# Minibinder substitutions against a Phytophthora CH domain protein

The target is a calponin-homology (CH) domain-containing protein from Phytophthora.

Target sequence, possibly one domain of the protein: MTFEQSDEMPRGMNDMYNWFNQFHFSRAVKNTARDFSDAVLLAEILAQLVPAWVQLHNYPSAHRFQQKLSNWETLNRKVLTRLKCGISRRHQEDLANSVPGAIELLLIQVKKTV

Starting binder sequence: MEEFRKFLKTISKEEAEKLLDIIEEAIDELIDYLVEHYQENPDMSPEELYRSVMILFVLYRMYDETEEFLNQ

Predicted structure:
Amino acid sequence: MTFEQSDEMPRGMNDMYNWFNQFHFSRAVKNTARDFSDAVLLAEILAQLVPAWVQLHNYPSAHRFQQKLSNWETLNRKVLTRLKCGISRRHQEDLANSVPGAIELLLIQVKKTV
Amino acid sequence: MEEFRKFLKTISKEEAEKLLDIIEEAIDELIDYLVEHYQENPDMSPEELYRSVMILFVLYRMYDETEEFLNQ
């Protein structure tokens, strides 16, 4: 059974994305789970919120799972843990695998902290 | 959310302040639940994760609407 993406998403998820519209991204967000899967877009958000903690060169754009996972480990260690938004290894793997819900949970936690 | 906004118009600002606290507590409890069952002791399916995240978004929307009502 394939997980379906549909226009039937509740308005609450759209409102969270509207909150993040204020941030500038280097690329368009078309599929949230996939587009955040290499951590670069979140690093860009965090660079705007806590610029002293974020060095964007540490997060190269990635297509392969192991590089995506490496980006998440680095972002978690250098930034997310300091924001009290640290994520488990399972969560990092789910993010790198584009698991639906994984990035949304993290974005909610970040929004709550800031 | 249209029905929730109509409901807010039927209550006092004191009642809305208490509602804001209740919503905030529900958000905190759901996040704690996700930390325990998704991150620390993972026994949550991908479908359950997505459903829980959808509930979180509704709670955040209700929080924002209630806060906006209080600031009118």

All structures and effects described here are computed predictions, and none has been checked by experiment.

Variant 1. With Q39G, the binder is expected to bind about as tightly as the starting design. Q39, in binder helix 2, rests against target S88 and hydrogen-bonds to target H91. Glycine has no side chain and only grazes target S88 and R90, so the glutamine's contacts seem to add little in this background. The starting design remains the current lead.

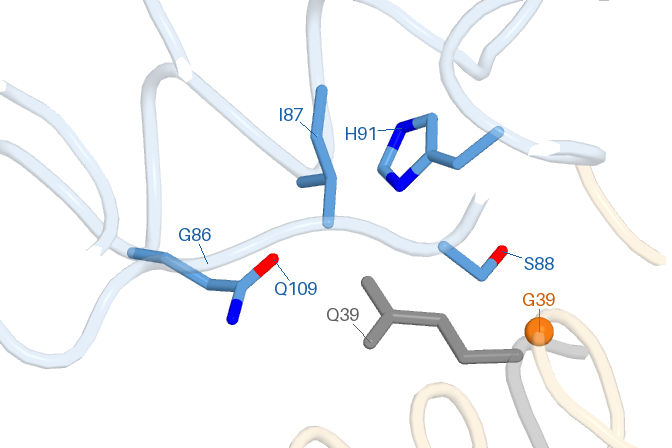
Q39G near target S88 and H91, with the old side chain in gray, the new residue in orange and target residues in blue. These views use one predicted model apiece and draw its polar contacts as dashes; the text counts only contacts that most of the models share.

Variant 2. Set against the current lead, the P46F+F57I variant is predicted to be far inferior in binding. In binder helix 3, P46 skims target P100, while F57 lies against target G12, M13, M16, E104 and I108. The variant cannot be placed reliably on the target. Isoleucine may be too small to cover this largely nonpolar patch, though added bulk at position 46 could also be responsible. Neither substitution is kept.

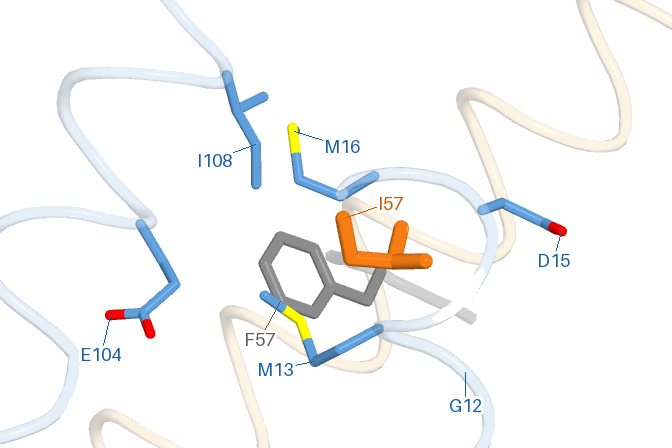
F57I with target G12, M13, M16, E104 and I108.

Variant 3. Introduced into this binder, V53Y+R61P is a large predicted setback for binding. Binder V53 fits against target G101, E104 and L105, and binder R61 forms a salt bridge with target D15. The variant has no dependable bound structure. Tyrosine could overfill the valine's space, and proline could distort helix 3 as well as removing the charge pair. Both are dropped.

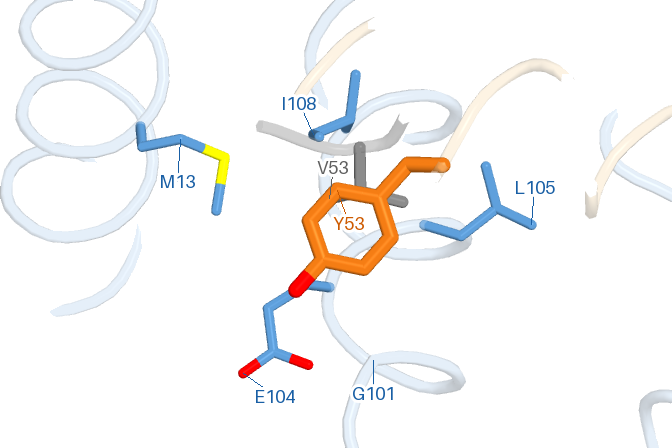
V53Y with target G101, E104 and L105.

Variant 4. With V53S+F57Y, the binder is expected to bind far less tightly, and its position on the target becomes uncertain. Each substitution puts a hydroxyl on the nonpolar face of helix 3 that meets target M13, L105 and I108. Burying a hydroxyl without a hydrogen-bond partner is costly, which may explain the result at either site. The current lead is unchanged.

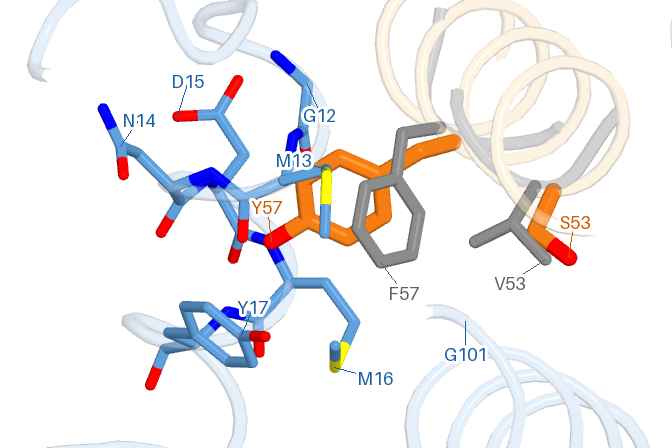
V53S+F57Y overlaid on the earlier design's pose, with target G12, M13, M16 and G101.

Variant 5. The D43E variant is compared with the current lead, and its computed binding is superior. D43, in the loop between binder helices 2 and 3, only brushes target R90, and E43 has no lasting target contact. Nearby, binder Q39 gains packing against target I87 and a backbone hydrogen bond to target S88, while binder Y38 loses its packing with target D94. The benefit may therefore be indirect, through the seating of the end of helix 2. This variant becomes the current lead.

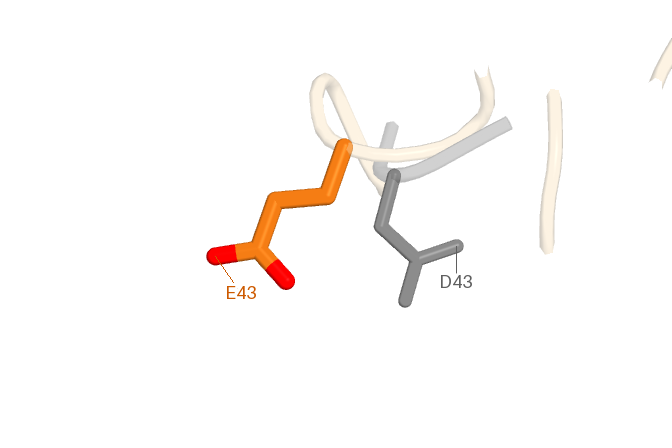
D43E, with no target residue close enough to be drawn.

Variant 6. In the binder that now carries E43, Q39G is a predicted setback for binding. Here Q39 lies against target I87 and H91 and hydrogen-bonds to target S88 and H91, whereas glycine hardly reaches S88. The same substitution is neutral in variant 1, which suggests that the glutamine matters more once it is more fully engaged. Q39 stays.

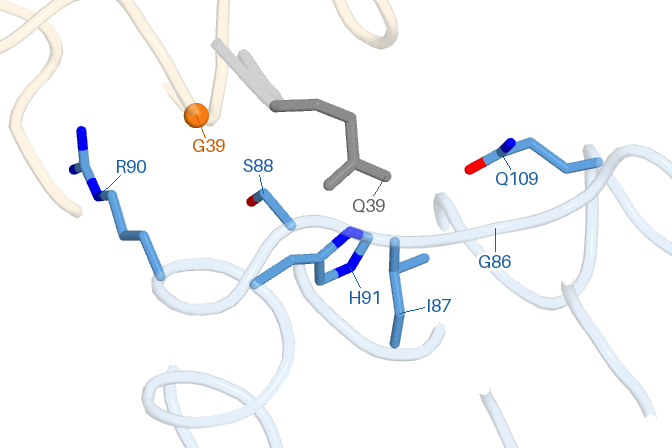
Q39G with target I87, S88 and H91.

Variant 7. With Q39G+V58T, the binder is expected to bind much less tightly. Glycine again gives up the hydrogen bonds to target S88 and H91, while position 58 in helix 3 has no stable target contact as either residue. Binder Y38 gains packing with target D94, and the backbone of binder N41 gains a hydrogen bond to target R90, apparently without compensating. The drop is larger than with Q39G alone, pointing to an added cost from V58T. The pair is set aside.

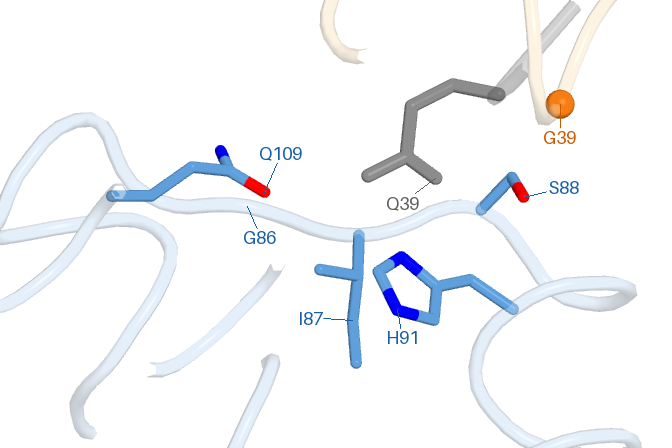
Q39G with target G86, I87, S88 and H91.

Variant 8. Set against the current lead, V58T alone gives far inferior predicted binding. Neither valine nor threonine steadily touches the target, although binder Q39 loses its backbone hydrogen bond to target S88. The contacts do not readily explain so large an effect. Threonine is similar in shape but more polar, so it may disturb the binder's own packing. V58 is retained.

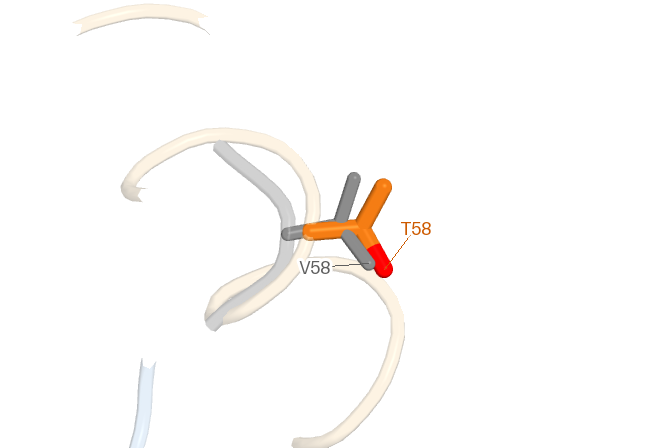
V58T, with no target residue near enough to appear.

Variant 9. Introduced into helix 2, D28Y+Q39N is a large setback for modelled binding. Y28 lies against target K112 but cannot form the salt bridge that D28 makes, and binder I31 loses contact with that lysine. Asparagine, one methylene shorter than glutamine, loses the hydrogen bonds to target S88 and H91, probably for lack of reach. Binder Y38 gains packing with target D94, but the losses at one or both sites appear to outweigh it. Neither substitution is carried forward.

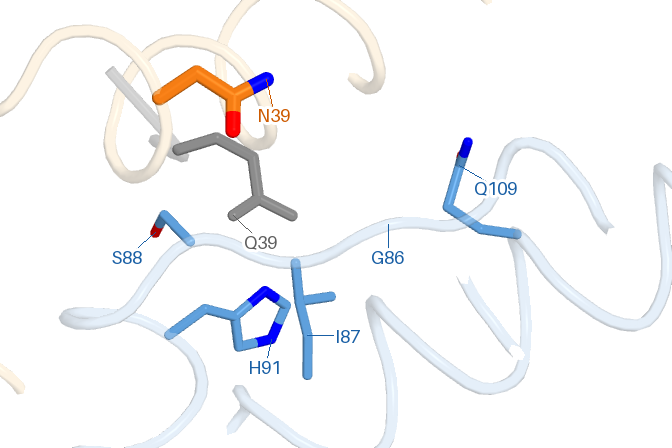
Q39N with target I87, S88 and H91.

Variant 10. With Y60I+D64R, the binder is expected to bind less tightly. In helix 3, I60 still touches target I108, as Y60 does. R64 stays against target D15 and removes the clash of negative charges, though it forms no salt bridge, and binder Y38 gains packing with target D94. These contacts do not account for the decline; one possibility is that isoleucine covers I108 less well than an aromatic ring. The current lead stands.

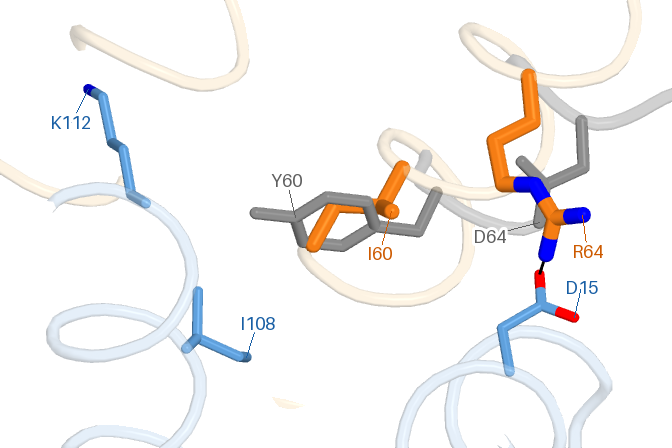
Y60I+D64R with target D15, I108 and K112.

Variant 11. The I31V variant is set against the current lead, and its predicted binding is inferior. Both side chains reach from helix 2 to target K112, and binder P46 gains a contact with target V99. No lost contact explains the result, although valine's missing carbon may loosen packing at the interface or within the binder. I31 is kept.

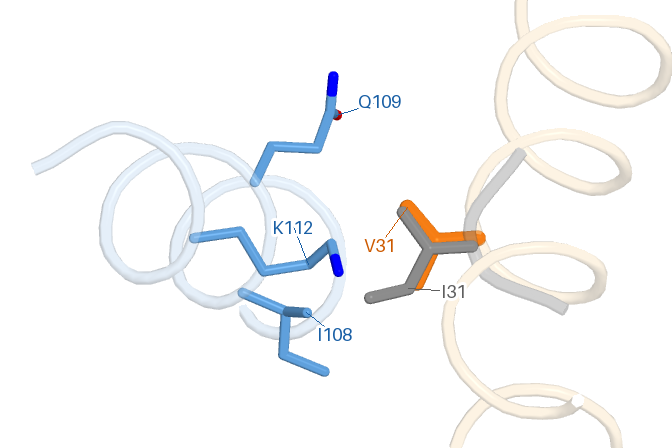
I31V with target I108, Q109 and K112.

Variant 12. Introduced into this binder, Q39R+F57Y is a major predicted setback for binding. The current lead uses Q39 to hydrogen-bond to target S88 and H91, and F57 to cover target M13, E104 and I108. No trustworthy complex emerges for the variant. Arginine may fit the glutamine's site poorly, or the tyrosine hydroxyl may be unwelcome, but the effects cannot be separated. Both are discarded.

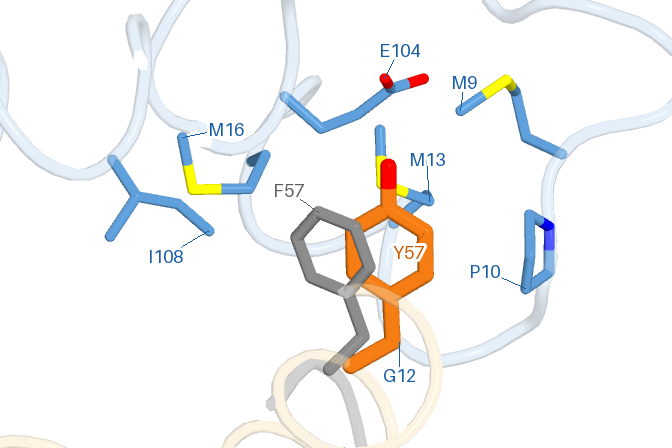
F57Y overlaid on the earlier design's pose, with target M13, M16, E104 and I108.

Variant 13. With V35Q+R61S, the binder is expected to bind more tightly. R61 holds a positive charge close to target R11, whereas the small, neutral S61 hydrogen-bonds to the backbone of target G12. In helix 2, V35 grazes target Q109, and Q35 makes no persistent contact. Binder Y38, M54 and F57 gain packing with target D94, M13 and P10, respectively, while binder D28 and I31 let go of target K112 and binder L34 loosens from target L105. Relief of repulsion is a plausible cause, though V35Q may contribute. This variant becomes the current lead.

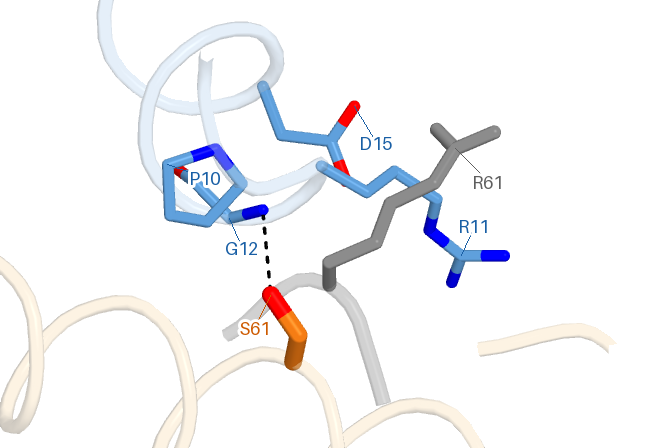
R61S with target P10, R11, G12 and D15.

Variant 14. Compared with the current lead, the P46F+D64Y variant has far inferior computed binding. Binder P46 lightly touches target R90 and V99, and binder D64 sits near the like-charged target D15. Tyrosine removes that charge, yet the variant has no well-defined position on the target. P46F also appears in variant 2, which makes it a suspect, but either bulky ring could be at fault. Neither is adopted.

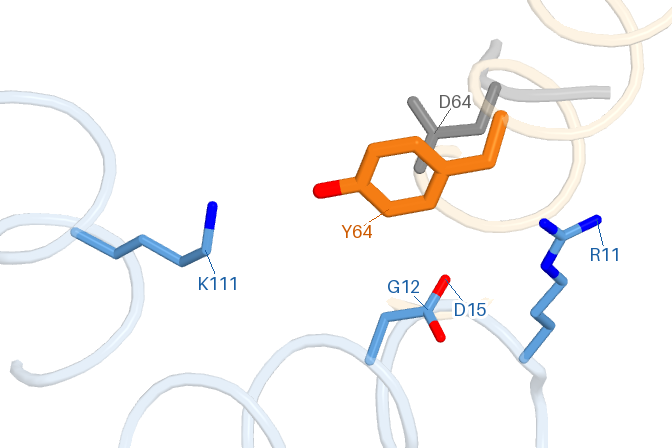
D64Y with target R11, G12 and D15.

Variant 15. Introduced on its own, L34P is a large predicted setback for binding. L34 has only marginal contact with target L105, and with proline the complex cannot be modelled with confidence. Proline lacks the backbone NH needed for helical hydrogen bonding, so damage to helix 2 is a likelier cause than the loss of that contact. The substitution is dropped.

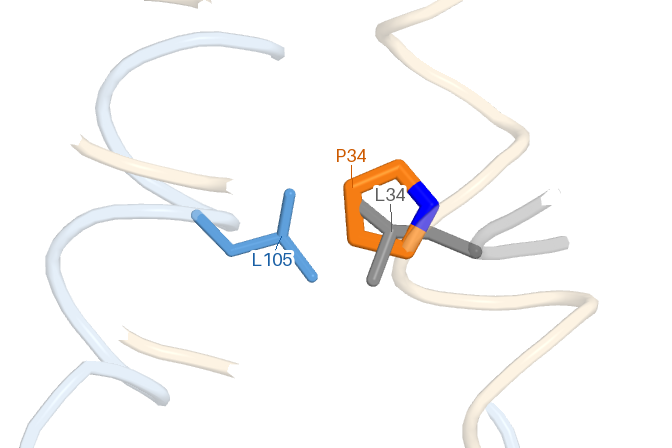
L34P with target L105.

Variant 16. With Q39N+S61R, the binder is expected to bind far less tightly. N39 fails to keep the hydrogen bonds to target S88 and H91. R61 gives up the bond to the target G12 backbone and only skims target R11 and D15. Binder F57 also leaves target P10, while binder L49 gains contact with target G101. Both substitutions remove hydrogen bonds, so both may contribute, and the current lead is unchanged.

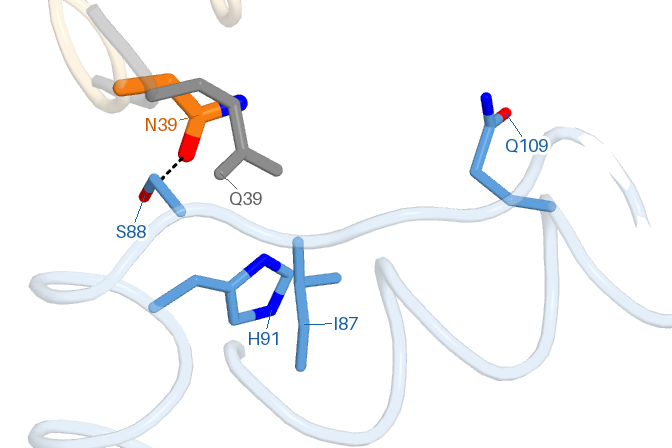
Q39N with target I87, S88, H91 and Q109.

Variant 17. The Y38I+P46K variant is set against the current lead, and its modelled binding is far inferior. Y38, in binder helix 2, nestles among target R90, H91 and L105 and hydrogen-bonds to target D94. Isoleucine offers neither the ring nor the hydroxyl, and K46 could bring a positive charge near target R90. Both explanations are tentative, because the variant's bound arrangement is unresolved. Neither substitution is kept.

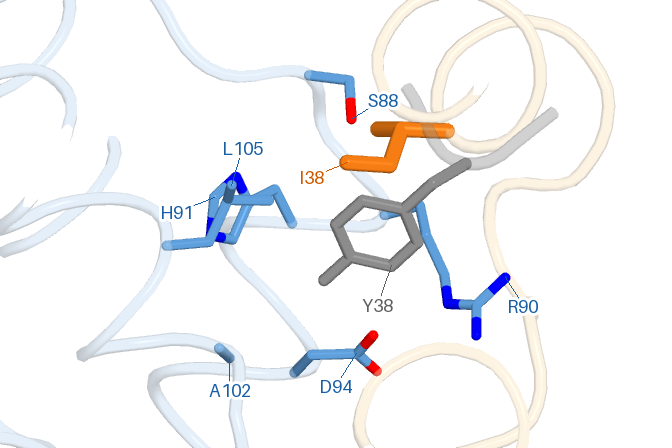
Y38I overlaid on the earlier design's pose, with target R90, H91, D94 and L105.

Variant 18. Introduced into this binder, L34I+D64A is a predicted improvement for binding. I34 settles against target L105, which L34 hardly reaches. A64 removes the negative charge beside target D15 and touches target R11. Binder D28 regains its salt bridge with target K112, binder S61 adds a hydrogen bond to the target R11 backbone, and binder R5 no longer sits near that arginine's charge, although binder M54 loses contact with target M13. Closer packing and reduced repulsion may both help. This variant becomes the current lead.

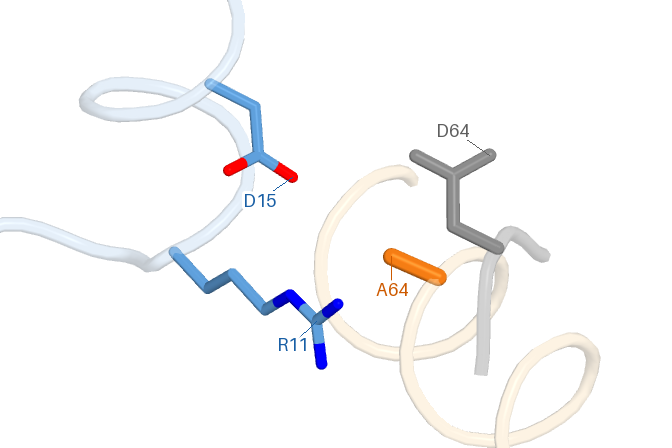
D64A with target R11 and D15.

The best design overall is variant 18, which carries L34I+V35Q+D43E+R61S+D64A. It is predicted to bind far better than the starting design, and its interface is modelled with confidence.

Final binder sequence: MEEFRKFLKTISKEEAEKLLDIIEEAIDELIDYIQEHYQENPEMSPEELYRSVMILFVLYSMYAETEEFLNQ

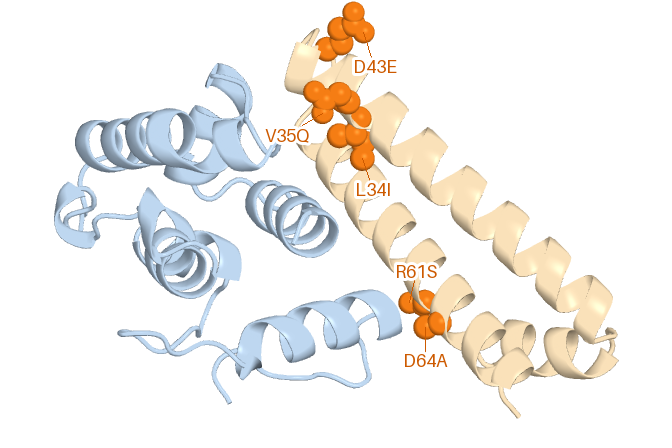
The final complex, with the target in pale blue, the binder in pale orange and the side chains that differ from the start as orange spheres.

Against this target, the predictions favor a largely nonpolar face on binder helix 3. F57 spans target P10, G12, M13, M16, E104 and I108, the compact V53 meets target G101, and L56 and Y60 cover target I108. Positions 53, 57 and 60 are changed only in paired substitutions, so their individual needs are inferred. Further along, small neutral residues at binder positions 61 and 64 appear to suit the mixed charges of target R11 and D15, while binder E65 and E68 form salt bridges with R11.

On helix 2, the predictions favor a glutamine at position 39 that reaches target S88 and H91, a tyrosine at 38 that hydrogen-bonds to target D94, and isoleucines at 31 and 34. Binder D28 pairs with target K112, although variant 13 improves without that bridge. In the following loop, the backbone of binder P42 and M44 holds target R90, and glutamate is preferred to aspartate at position 43.

The predictions argue against proline within the binder's helices, shortening Q39 or I31, and threonine at position 58, even though that site makes no steady target contact. With less certainty, they also disfavor hydroxyls at binder positions 53 and 57, large residues at 46 and 64, and like charges facing target R11 or D15.